# Antibody Fv mutations against an Mrr domain protein

The target was a restriction endonuclease type IV Mrr domain-containing protein from Thermoprotei.

Target sequence: MPKRRGSRLEDLVASRYRKAGYDVRKHLITDMGEIDVFSRRNRKRFAIEVKSGKQTLTSTDVWKHIRKSRSLRAKPKFIVGPNVKFTSKARSIAKELGVSIMRLKFSRRKGRK

Starting Fv, numbered sequentially along each chain: VH: EVQLVESGGGLVQPGGSLRLSCAASGFTFSRYAMTWVRQAPGKGLEWVSVINWDGDTDYADSVKGRFTISRHNSKNTLFLQMNSLRAEDTAVYYCARVGDLQQFDVWGQGTTVTVSS VL: DIQMTQSPSSLSASVGDRVTITCRASQSINLWLNWYQQKPGKAPKLLIFAARHLHTGAPSRFSGSGSGTDFTLTISSLQPEDFATYYCQQNYLYSPYTFGQGTKLEIK

This is the structural model for those sequences.
């Protein structure tokens, strides 16, 4: 059975944080919506939005994730696939508010080129 | 309407103990971090302690080891247990709700603690 | 610890004046700064969060600006009900939360 692309990337992210010693919950429900991956280790908390496919994230999307993350006293992160873009306003807000954005690549055959 | 009401303040001798309560209404208490902030007479605001939605806590260095923040979610109540009280703990104590962006968006009216011989 | 320093400590102004109050952080806090208003004998009220976002119900004559270490609260046209003490507060790394010492705004 094919898995949804976001579900597979979410599983990879969750596995990486568990391997690093974090307690991890996927699909944590909040009043502001769902957190894709929530990880916790001592006082370090991350709320991670995982995006894949071809899409563009706006400043509204970034603010929504910031609100969800900070309501849980968690540091906001985005982990995104290679075809996910951010508007210039979204990138500016993320930088100004200290939101980590990590871009993952899926193929090593394209890494040198 | 979102409301916070503090109680339990009073006069206490140095070295004594006191327990403050904060009754919350008009919102889903268990979903929010809650905090205590104090203000000594004629002075500014000083953060005291915070308790997260999952029970995790933090304290200002000036009260660490002497004060304990706690919550009873089914009773919509926040507490501050204050032990080994000192004259410098004399203040109005406010409870506040910690909003979505960690701003203190709702405050009670305060309860007064006086530590004096 | 992140120290917050407000300037001035007090000022006098007339109704209708434009007033600015500054707040400086000892290190960069990005936009994670809040402003509170407190009247004598009353609890503080949130005015501004994330440096520049007006809290629901706060009058539109209040605005915030700045980022990093230097921040400003501006009242565009002072009203009689604005005479109060104003506090900035950082929430950069959640707790500890640090307040400035306050700025008392008085009627001239």
């Amino acid at each position: 059975m094919p898995k949804r692309r976001g579900s597979r990337l979410e599983d990879l992210v969750a596995s990486r944080y568990r391997k690093a010693g974090y307690d991890v919950r996927k699909h944590l429900i909040t009043d502001m919506g769902e957190i894709d991956v929530f990880s916790r280790r001592n006082r370090k908390r991350f709320a991670i939005e995982v995006k894949s496919g071809k899409q563009t994230l706006t400043s509204t999307d970034v603010w929504k994730h910031i609100r969800k993350s900070r309501s849980l006293r968690a540091k906001p992160k985005f982990i995104v696939g290679p075809n996910v873009k951010f508007t210039s306003k979204a990138r500016s807000i993320a930088k100004e508010l200290g939101v980590s954005i990590m871009r993952l690549k899926f193929s090593r055959r394209k890494g040198r080129k | 309407e979102v409301q916070l009401v503090e109680s339990g303040g009073g006069l206490v001798q140095p070295g004594g103990s006191l327990r403050l309560s904060c009754a919350a209404s008009g919102f889903t208490f268990s979903r929010y971090a809650m905090t205590w902030v104090r203000q000594a007479p004629g002075k500014g605001l000083e953060w005291v302690s915070v308790i997260n939605w999952d029970g995790d806590t933090d304290y200002a260095d000036s009260v660490k080891g002497r004060f304990t923040i706690s919550r009873h979610n089914s009773k919509n109540t926040l507490f501050l247990q204050m032990n080994s009280l000192r004259a410098e703990d004399t203040a109005v104590y406010y409870c506040a709700r910690v909003g979505d962006l960690q701003q203190f968006d709702v405050w009670g009216q305060g309860t007064t603690v006086t530590v004096s011989s | 610890d992140i120290q917050m320093t407000q300037s001035p400590s007090s000022l006098s102004a007339s109704v209708g004046d434009r007033v600015t109050i500054t707040c400086r952080a000892s290190q960069s806090i990005n936009l994670w700064l809040n402003w509170y208003q407190q009247k004598p004998g009353k609890a503080p009220k949130l005015l501004i969060f994330a440096a520049r976002h007006l809290h629901t119900g706060a009058p539109s004559r209040f605005s915030g600006s700045g980022s990093g270490t230097d921040f400003t609260l501006t009242i565009s046209s002072l009203q009689p009900e604005d005479f109060a003490t104003y506090y900035c507060q950082q929430n950069y790394l959640y707790s500890p939360y640090t307040f400035g010492q306050g700025t008392k705004l008085e009627i001239k």

All structures and outcomes here are computational predictions, untested by experiment.

## CDR-L1 and CDR-H2

The first mutant had arginine in place of light-chain Asn30, which lay against target Glu96, and aspartate in place of light-chain Leu93, which had no lasting contact. It was predicted to bind more tightly and became the running best. Arg30 hydrogen-bonded to the backbone of target Lys95 and touched Gly98, while Asp93 stayed unengaged. Arginine's reach may have helped, though neither mutation was tested alone.

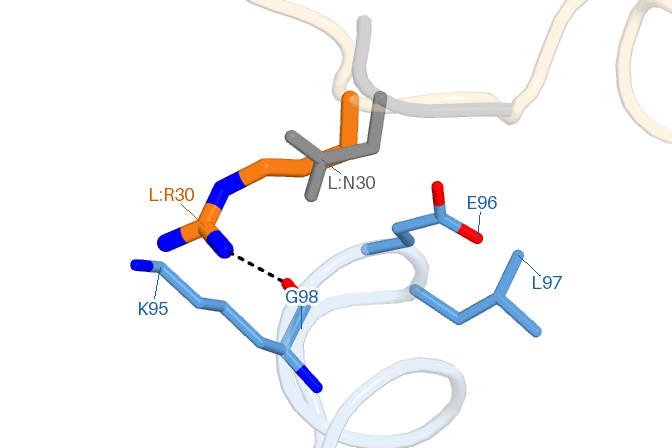
Arginine in place of light-chain Asn30 near target Lys95, Glu96, Leu97 and Gly98, with the old side chain gray, the new one orange and the target blue. These views use one predicted model apiece and draw its polar contacts as dashes; a bond that most other predictions lack is treated as absent in the text.

Next came aspartate in place of heavy-chain Val50, which grazed target Arg73, and histidine in place of light-chain Arg52, which formed a salt bridge with target Glu96. Predicted binding was far weaker, and no reliable complex emerged. Partly burying a carboxylate or losing the bridge could have been responsible.

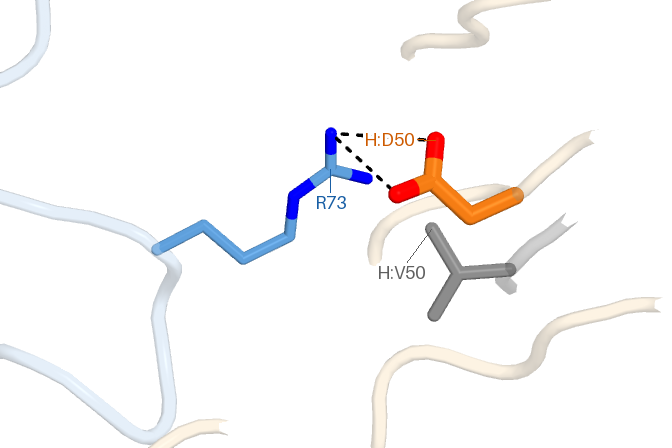
Aspartate in place of heavy-chain Val50, with target Arg73.

Tyrosine in place of heavy-chain Asp54, a salt-bridge partner of target Arg45, was combined with lysine in place of light-chain Tyr97, which hydrogen-bonded to target Arg73. This mutant was predicted to bind far more weakly and had no dependable orientation. Removing an acid and adding a base probably suited these arginines poorly.

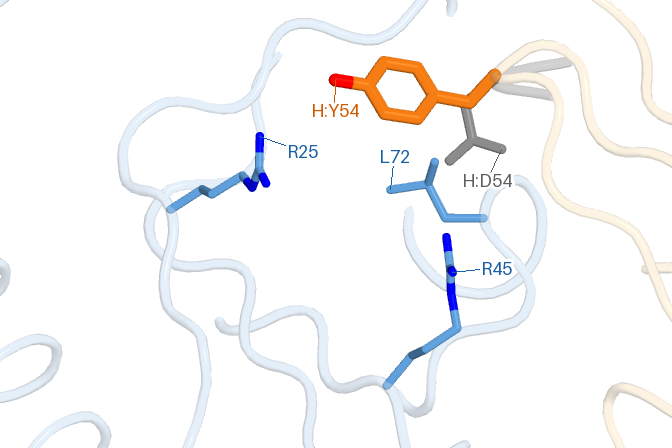
Tyrosine in place of heavy-chain Asp54, overlaid on the earlier pose, with target Arg25, Arg45 and Leu72.

## CDR-H3 and CDR-L1 at the target helices

Another mutant carried phenylalanine in place of heavy-chain Asp100 and glutamate in place of light-chain Trp32. Asp100 had touched target Met32, formed a salt bridge with Arg67 and shared a backbone hydrogen bond with Ser71. Trp32 had rested on target Ile66, Arg70 and Leu97, hydrogen-bonding to the Leu97 backbone. The pair was predicted to bind much more weakly, leaving the pose uncertain. Losing either the charge pairing or the broad ring could explain this.

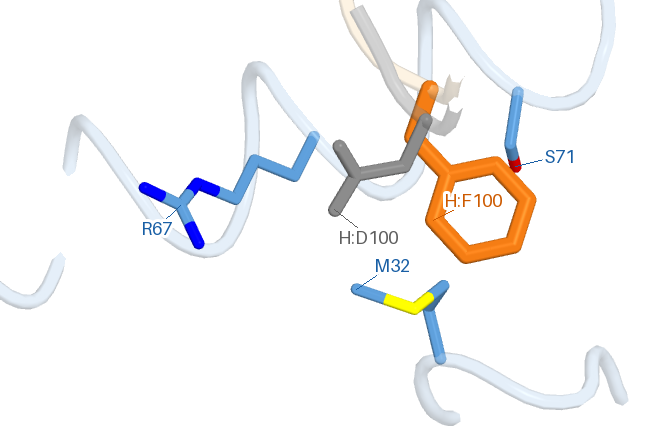
Phenylalanine in place of heavy-chain Asp100, with target Met32, Arg67 and Ser71.

Glutamate in place of light-chain Trp32 was also paired with arginine in place of light-chain Leu31, which contacted target Glu96 and Leu97. Far weaker binding was predicted, without a credible complex. Two charged side chains were presumably poor cover for the nonpolar target Ile66 and Leu97.

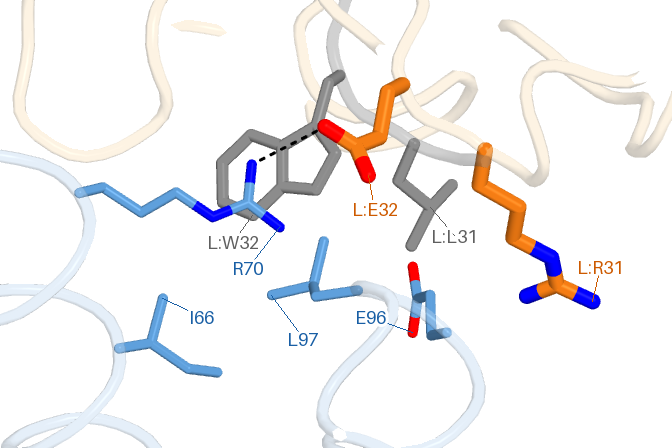
Glutamate in place of light-chain Trp32 and arginine in place of Leu31, with target Ile66, Arg70, Glu96 and Leu97.

## CDR-H2, CDR-L3 and the target arginines

Lysine in place of heavy-chain Asn52, which leaned on target Arg73, accompanied asparagine in place of heavy-chain Asp54, the partner of target Arg45. The mutant was predicted to bind much more weakly and could not be placed reliably. Both mutations made the loop more positive, which likely clashed with this basic surface.

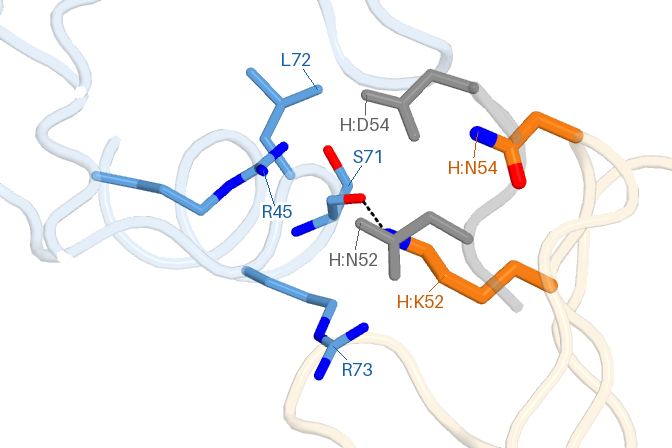
Lysine in place of heavy-chain Asn52 and asparagine in place of Asp54, with target Arg45, Ser71, Leu72 and Arg73.

The next mutant had glutamate in place of heavy-chain Asp56, also paired with target Arg45, and lysine in place of light-chain Tyr94, which hydrogen-bonded to target Arg70 and lay against it and Arg73. It was predicted to bind more tightly, and both mutations were carried forward. Glu56 bridged target Arg45 and Arg73. Lys94 hydrogen-bonded to the target Arg43 backbone and, through its own backbone, to Arg73. These bonds and the longer acid perhaps outweighed the lysine's closeness to positive Arg43 and Arg45.

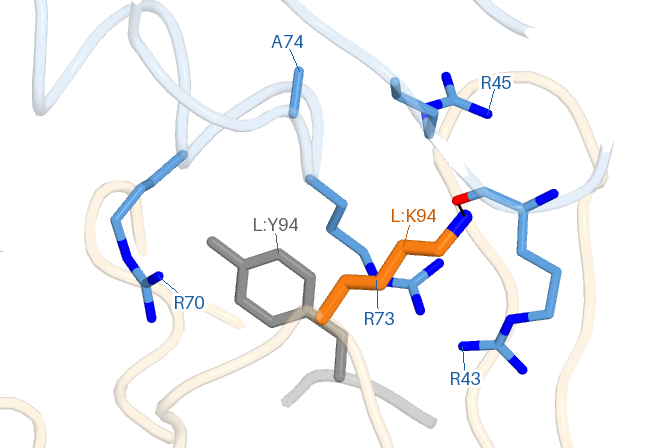
Lysine in place of light-chain Tyr94, with target Arg43, Arg45, Arg70, Arg73 and Ala74.

Lysine in place of light-chain Phe49, a framework residue brushing target Arg67, came with phenylalanine in place of light-chain Tyr92, whose backbone hydrogen-bonded to target Arg70. Predicted binding was about the same, so the running best stood. Lys49 sat near the like charge of Arg67, and Phe92 kept the backbone bond, suggesting that the hydroxyl was dispensable.

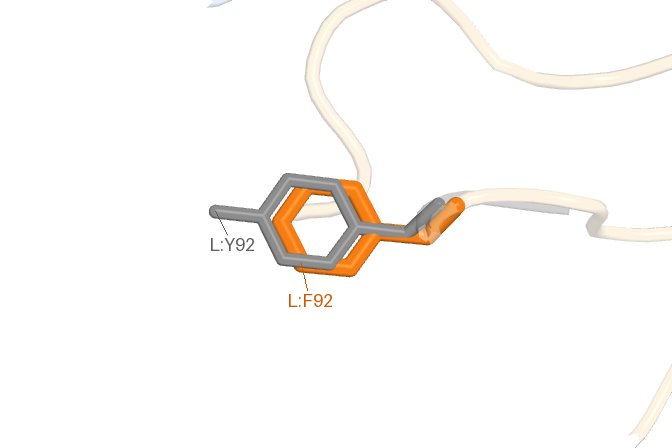
Phenylalanine in place of light-chain Tyr92, with no target residue near enough to draw.

Glutamine in place of heavy-chain Asp58 altered a residue that now formed a salt bridge with target Arg43. The mutant was predicted to bind more weakly. Gln58 hydrogen-bonded to target Arg73 instead, and light-chain Lys94 lost some contacts with both arginines. The acid may have helped offset this crowd of positive charges.

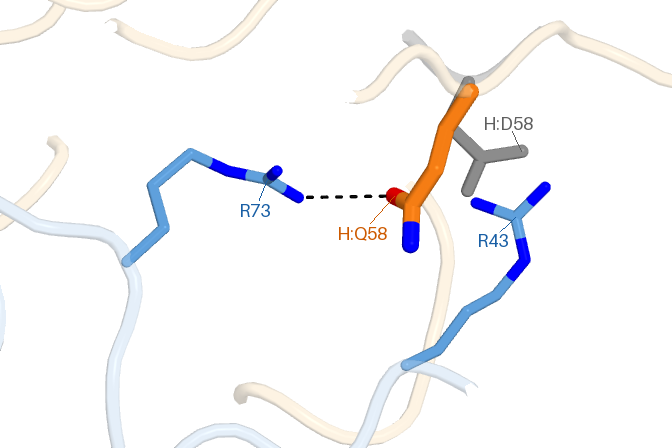
Glutamine in place of heavy-chain Asp58, with target Arg43 and Arg73.

Glycine in place of heavy-chain Asn52 removed a side chain that pressed on target Arg73. This mutant was predicted to bind far more tightly and became the running best. Gly52 only skimmed Arg73, so the contacts did not explain the gain. Extra room or backbone freedom was a possible cause, consistent with the poor showing of the mutant containing lysine here.

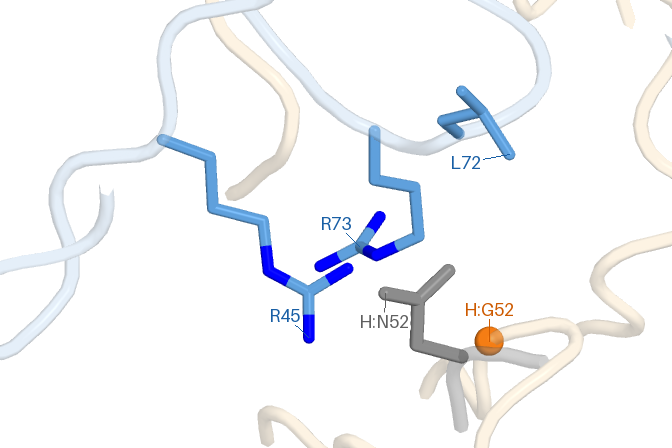
Glycine in place of heavy-chain Asn52, with target Arg45, Leu72 and Arg73.

## The light-chain face and neighbouring heavy-chain loops

Leucine in place of light-chain Phe49 revisited the marginal contact with target Arg67. Predicted binding was essentially unchanged, and the mutation was not kept. Leu49 made no persistent contact, so this position apparently contributed little.

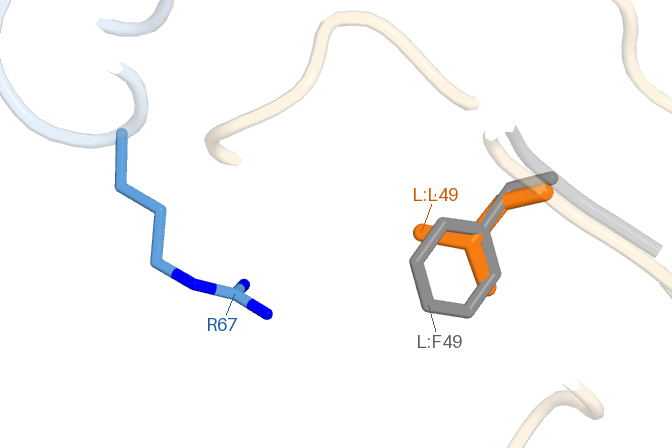
Leucine in place of light-chain Phe49, with target Arg67.

Arginine in place of light-chain Leu31, which lay on target Glu96 and Leu97, was joined by tryptophan in place of light-chain Asn91, whose backbone bonded to target Arg70. The mutant was predicted to bind far more weakly. Arg31 added a salt bridge with Glu96, and Trp91 kept its backbone bond and reached target Arg73. However, heavy-chain Leu101 and light-chain Tyr92 lost their backbone bonds to Arg70. The bulky ring may have displaced them, although Arg31 could also have been costly.

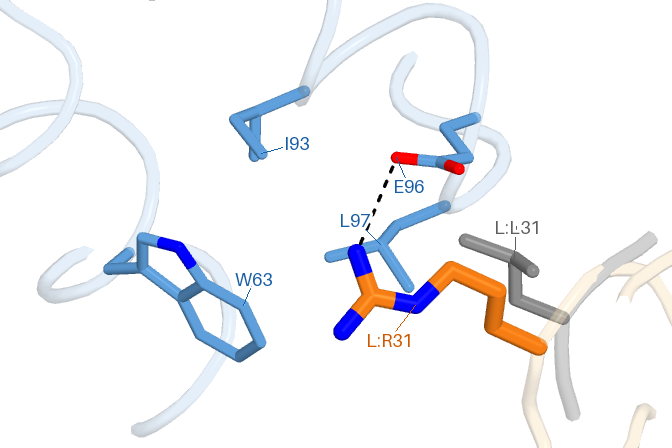
Arginine in place of light-chain Leu31, with target Trp63, Ile93, Glu96 and Leu97.

Lysine in place of heavy-chain Asp100 and isoleucine in place of light-chain Arg52 changed the salt-bridge partners of target Arg67 and Glu96, respectively. Weaker binding was predicted. Lys100 paired with target Asp31, touched Met32 and kept the backbone bond to Ser71, while Ile52 had no stable contact. One new bridge seemingly did not repay the two lost.

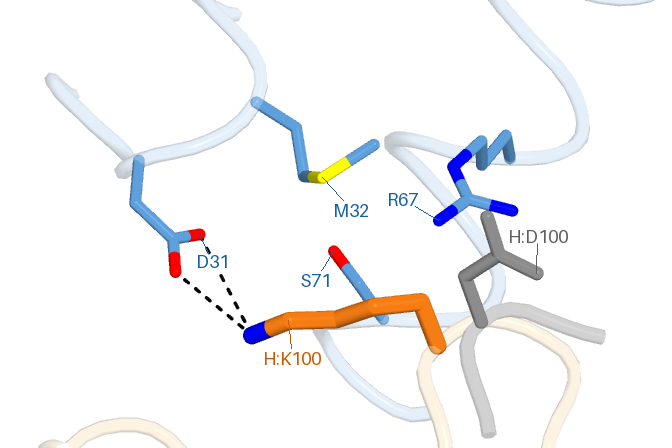
Lysine in place of heavy-chain Asp100, with target Asp31, Met32, Arg67 and Ser71.

Valine in place of light-chain Trp32, which covered target Ile66, Arg70 and Leu97, was tested with phenylalanine in place of light-chain His53, which just reached target Trp63. This mutant was predicted to bind much more weakly, with no trustworthy pose. Like glutamate, valine lacked the indole's breadth and hydrogen-bond donor, a likely cause, though Trp32 was never changed alone.

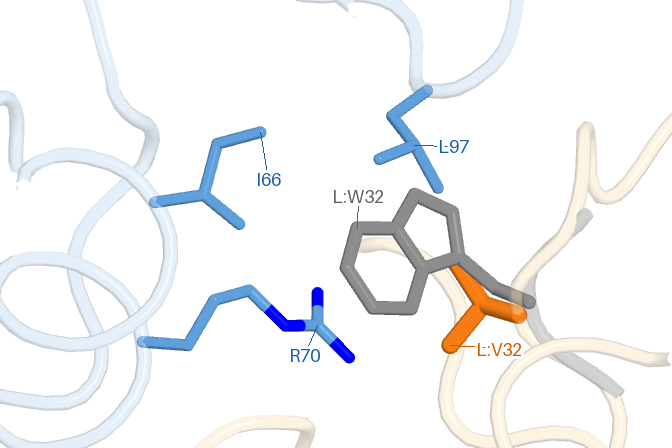
Valine in place of light-chain Trp32, overlaid on the earlier pose, with target Ile66, Arg70 and Leu97.

Aspartate in place of heavy-chain Glu56 and tyrosine in place of light-chain Lys94 restored two starting residues. Glu56 had touched target Arg45 and bridged Arg73, while Lys94 had bonded to target Arg43 and Arg73. The mutant was predicted to bind far more weakly. Asp56 paired with target Arg40, Arg45 and Arg73, and Tyr94 returned to Arg70, but light-chain Tyr92, Ser95 and Tyr97 lost hydrogen bonds to Arg70 or Arg73. That CDR-L3 network may have mattered more than additional salt bridges.

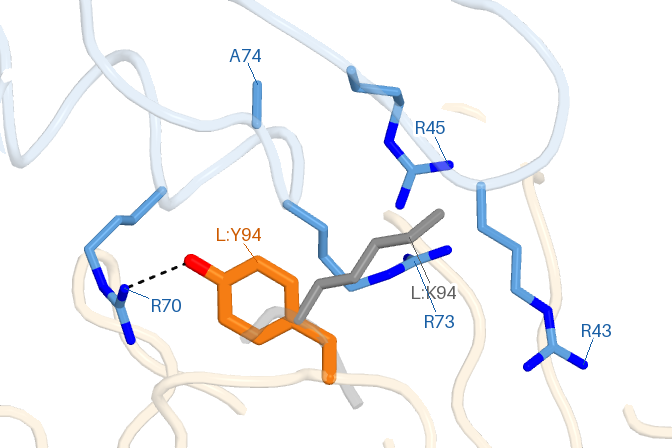
Tyrosine in place of light-chain Lys94, with target Arg43, Arg45, Arg70, Arg73 and Ala74.

## The whole interface

The best design carried heavy-chain Gly52 and Glu56 with light-chain Arg30, Asp93 and Lys94. It had a confidently modelled interface and was predicted to bind far more tightly than the starting Fv.

Final sequence: VH: EVQLVESGGGLVQPGGSLRLSCAASGFTFSRYAMTWVRQAPGKGLEWVSVIGWDGETDYADSVKGRFTISRHNSKNTLFLQMNSLRAEDTAVYYCARVGDLQQFDVWGQGTTVTVSS VL: DIQMTQSPSSLSASVGDRVTITCRASQSIRLWLNWYQQKPGKAPKLLIFAARHLHTGAPSRFSGSGSGTDFTLTISSLQPEDFATYYCQQNYDKSPYTFGQGTKLEIK

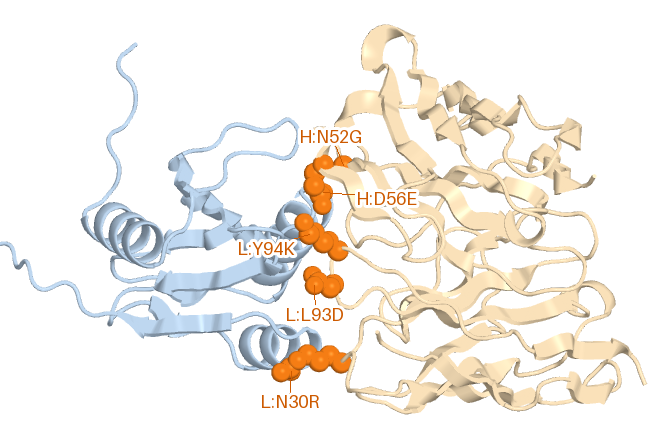
The final complex, with the target pale blue, the binder pale orange and side chains differing from the start as orange spheres.

The predictions favored acids at heavy-chain 54, 56, 58 and 100, facing target Arg45, Arg73, Arg43 and Arg67, respectively, and glycine at heavy-chain 52. Glu56 was preferred together with light-chain Lys94, within a CDR-L3 loop that hydrogen-bonded to target Arg43, Arg70 and Arg73. Across the target helices, they favored light-chain Trp32 and Leu31 over Leu97, light-chain Arg52 opposite Glu96, and light-chain Arg30 reaching the Lys95 backbone. Light-chain 49 tolerated change.

Much of this evidence came from paired mutations. With that caveat, the predictions argued against removing the heavy-chain acids, replacing light-chain Trp32, or adding bulk and charge at the expense of the backbone bonds to target Arg70, even when a new salt bridge formed.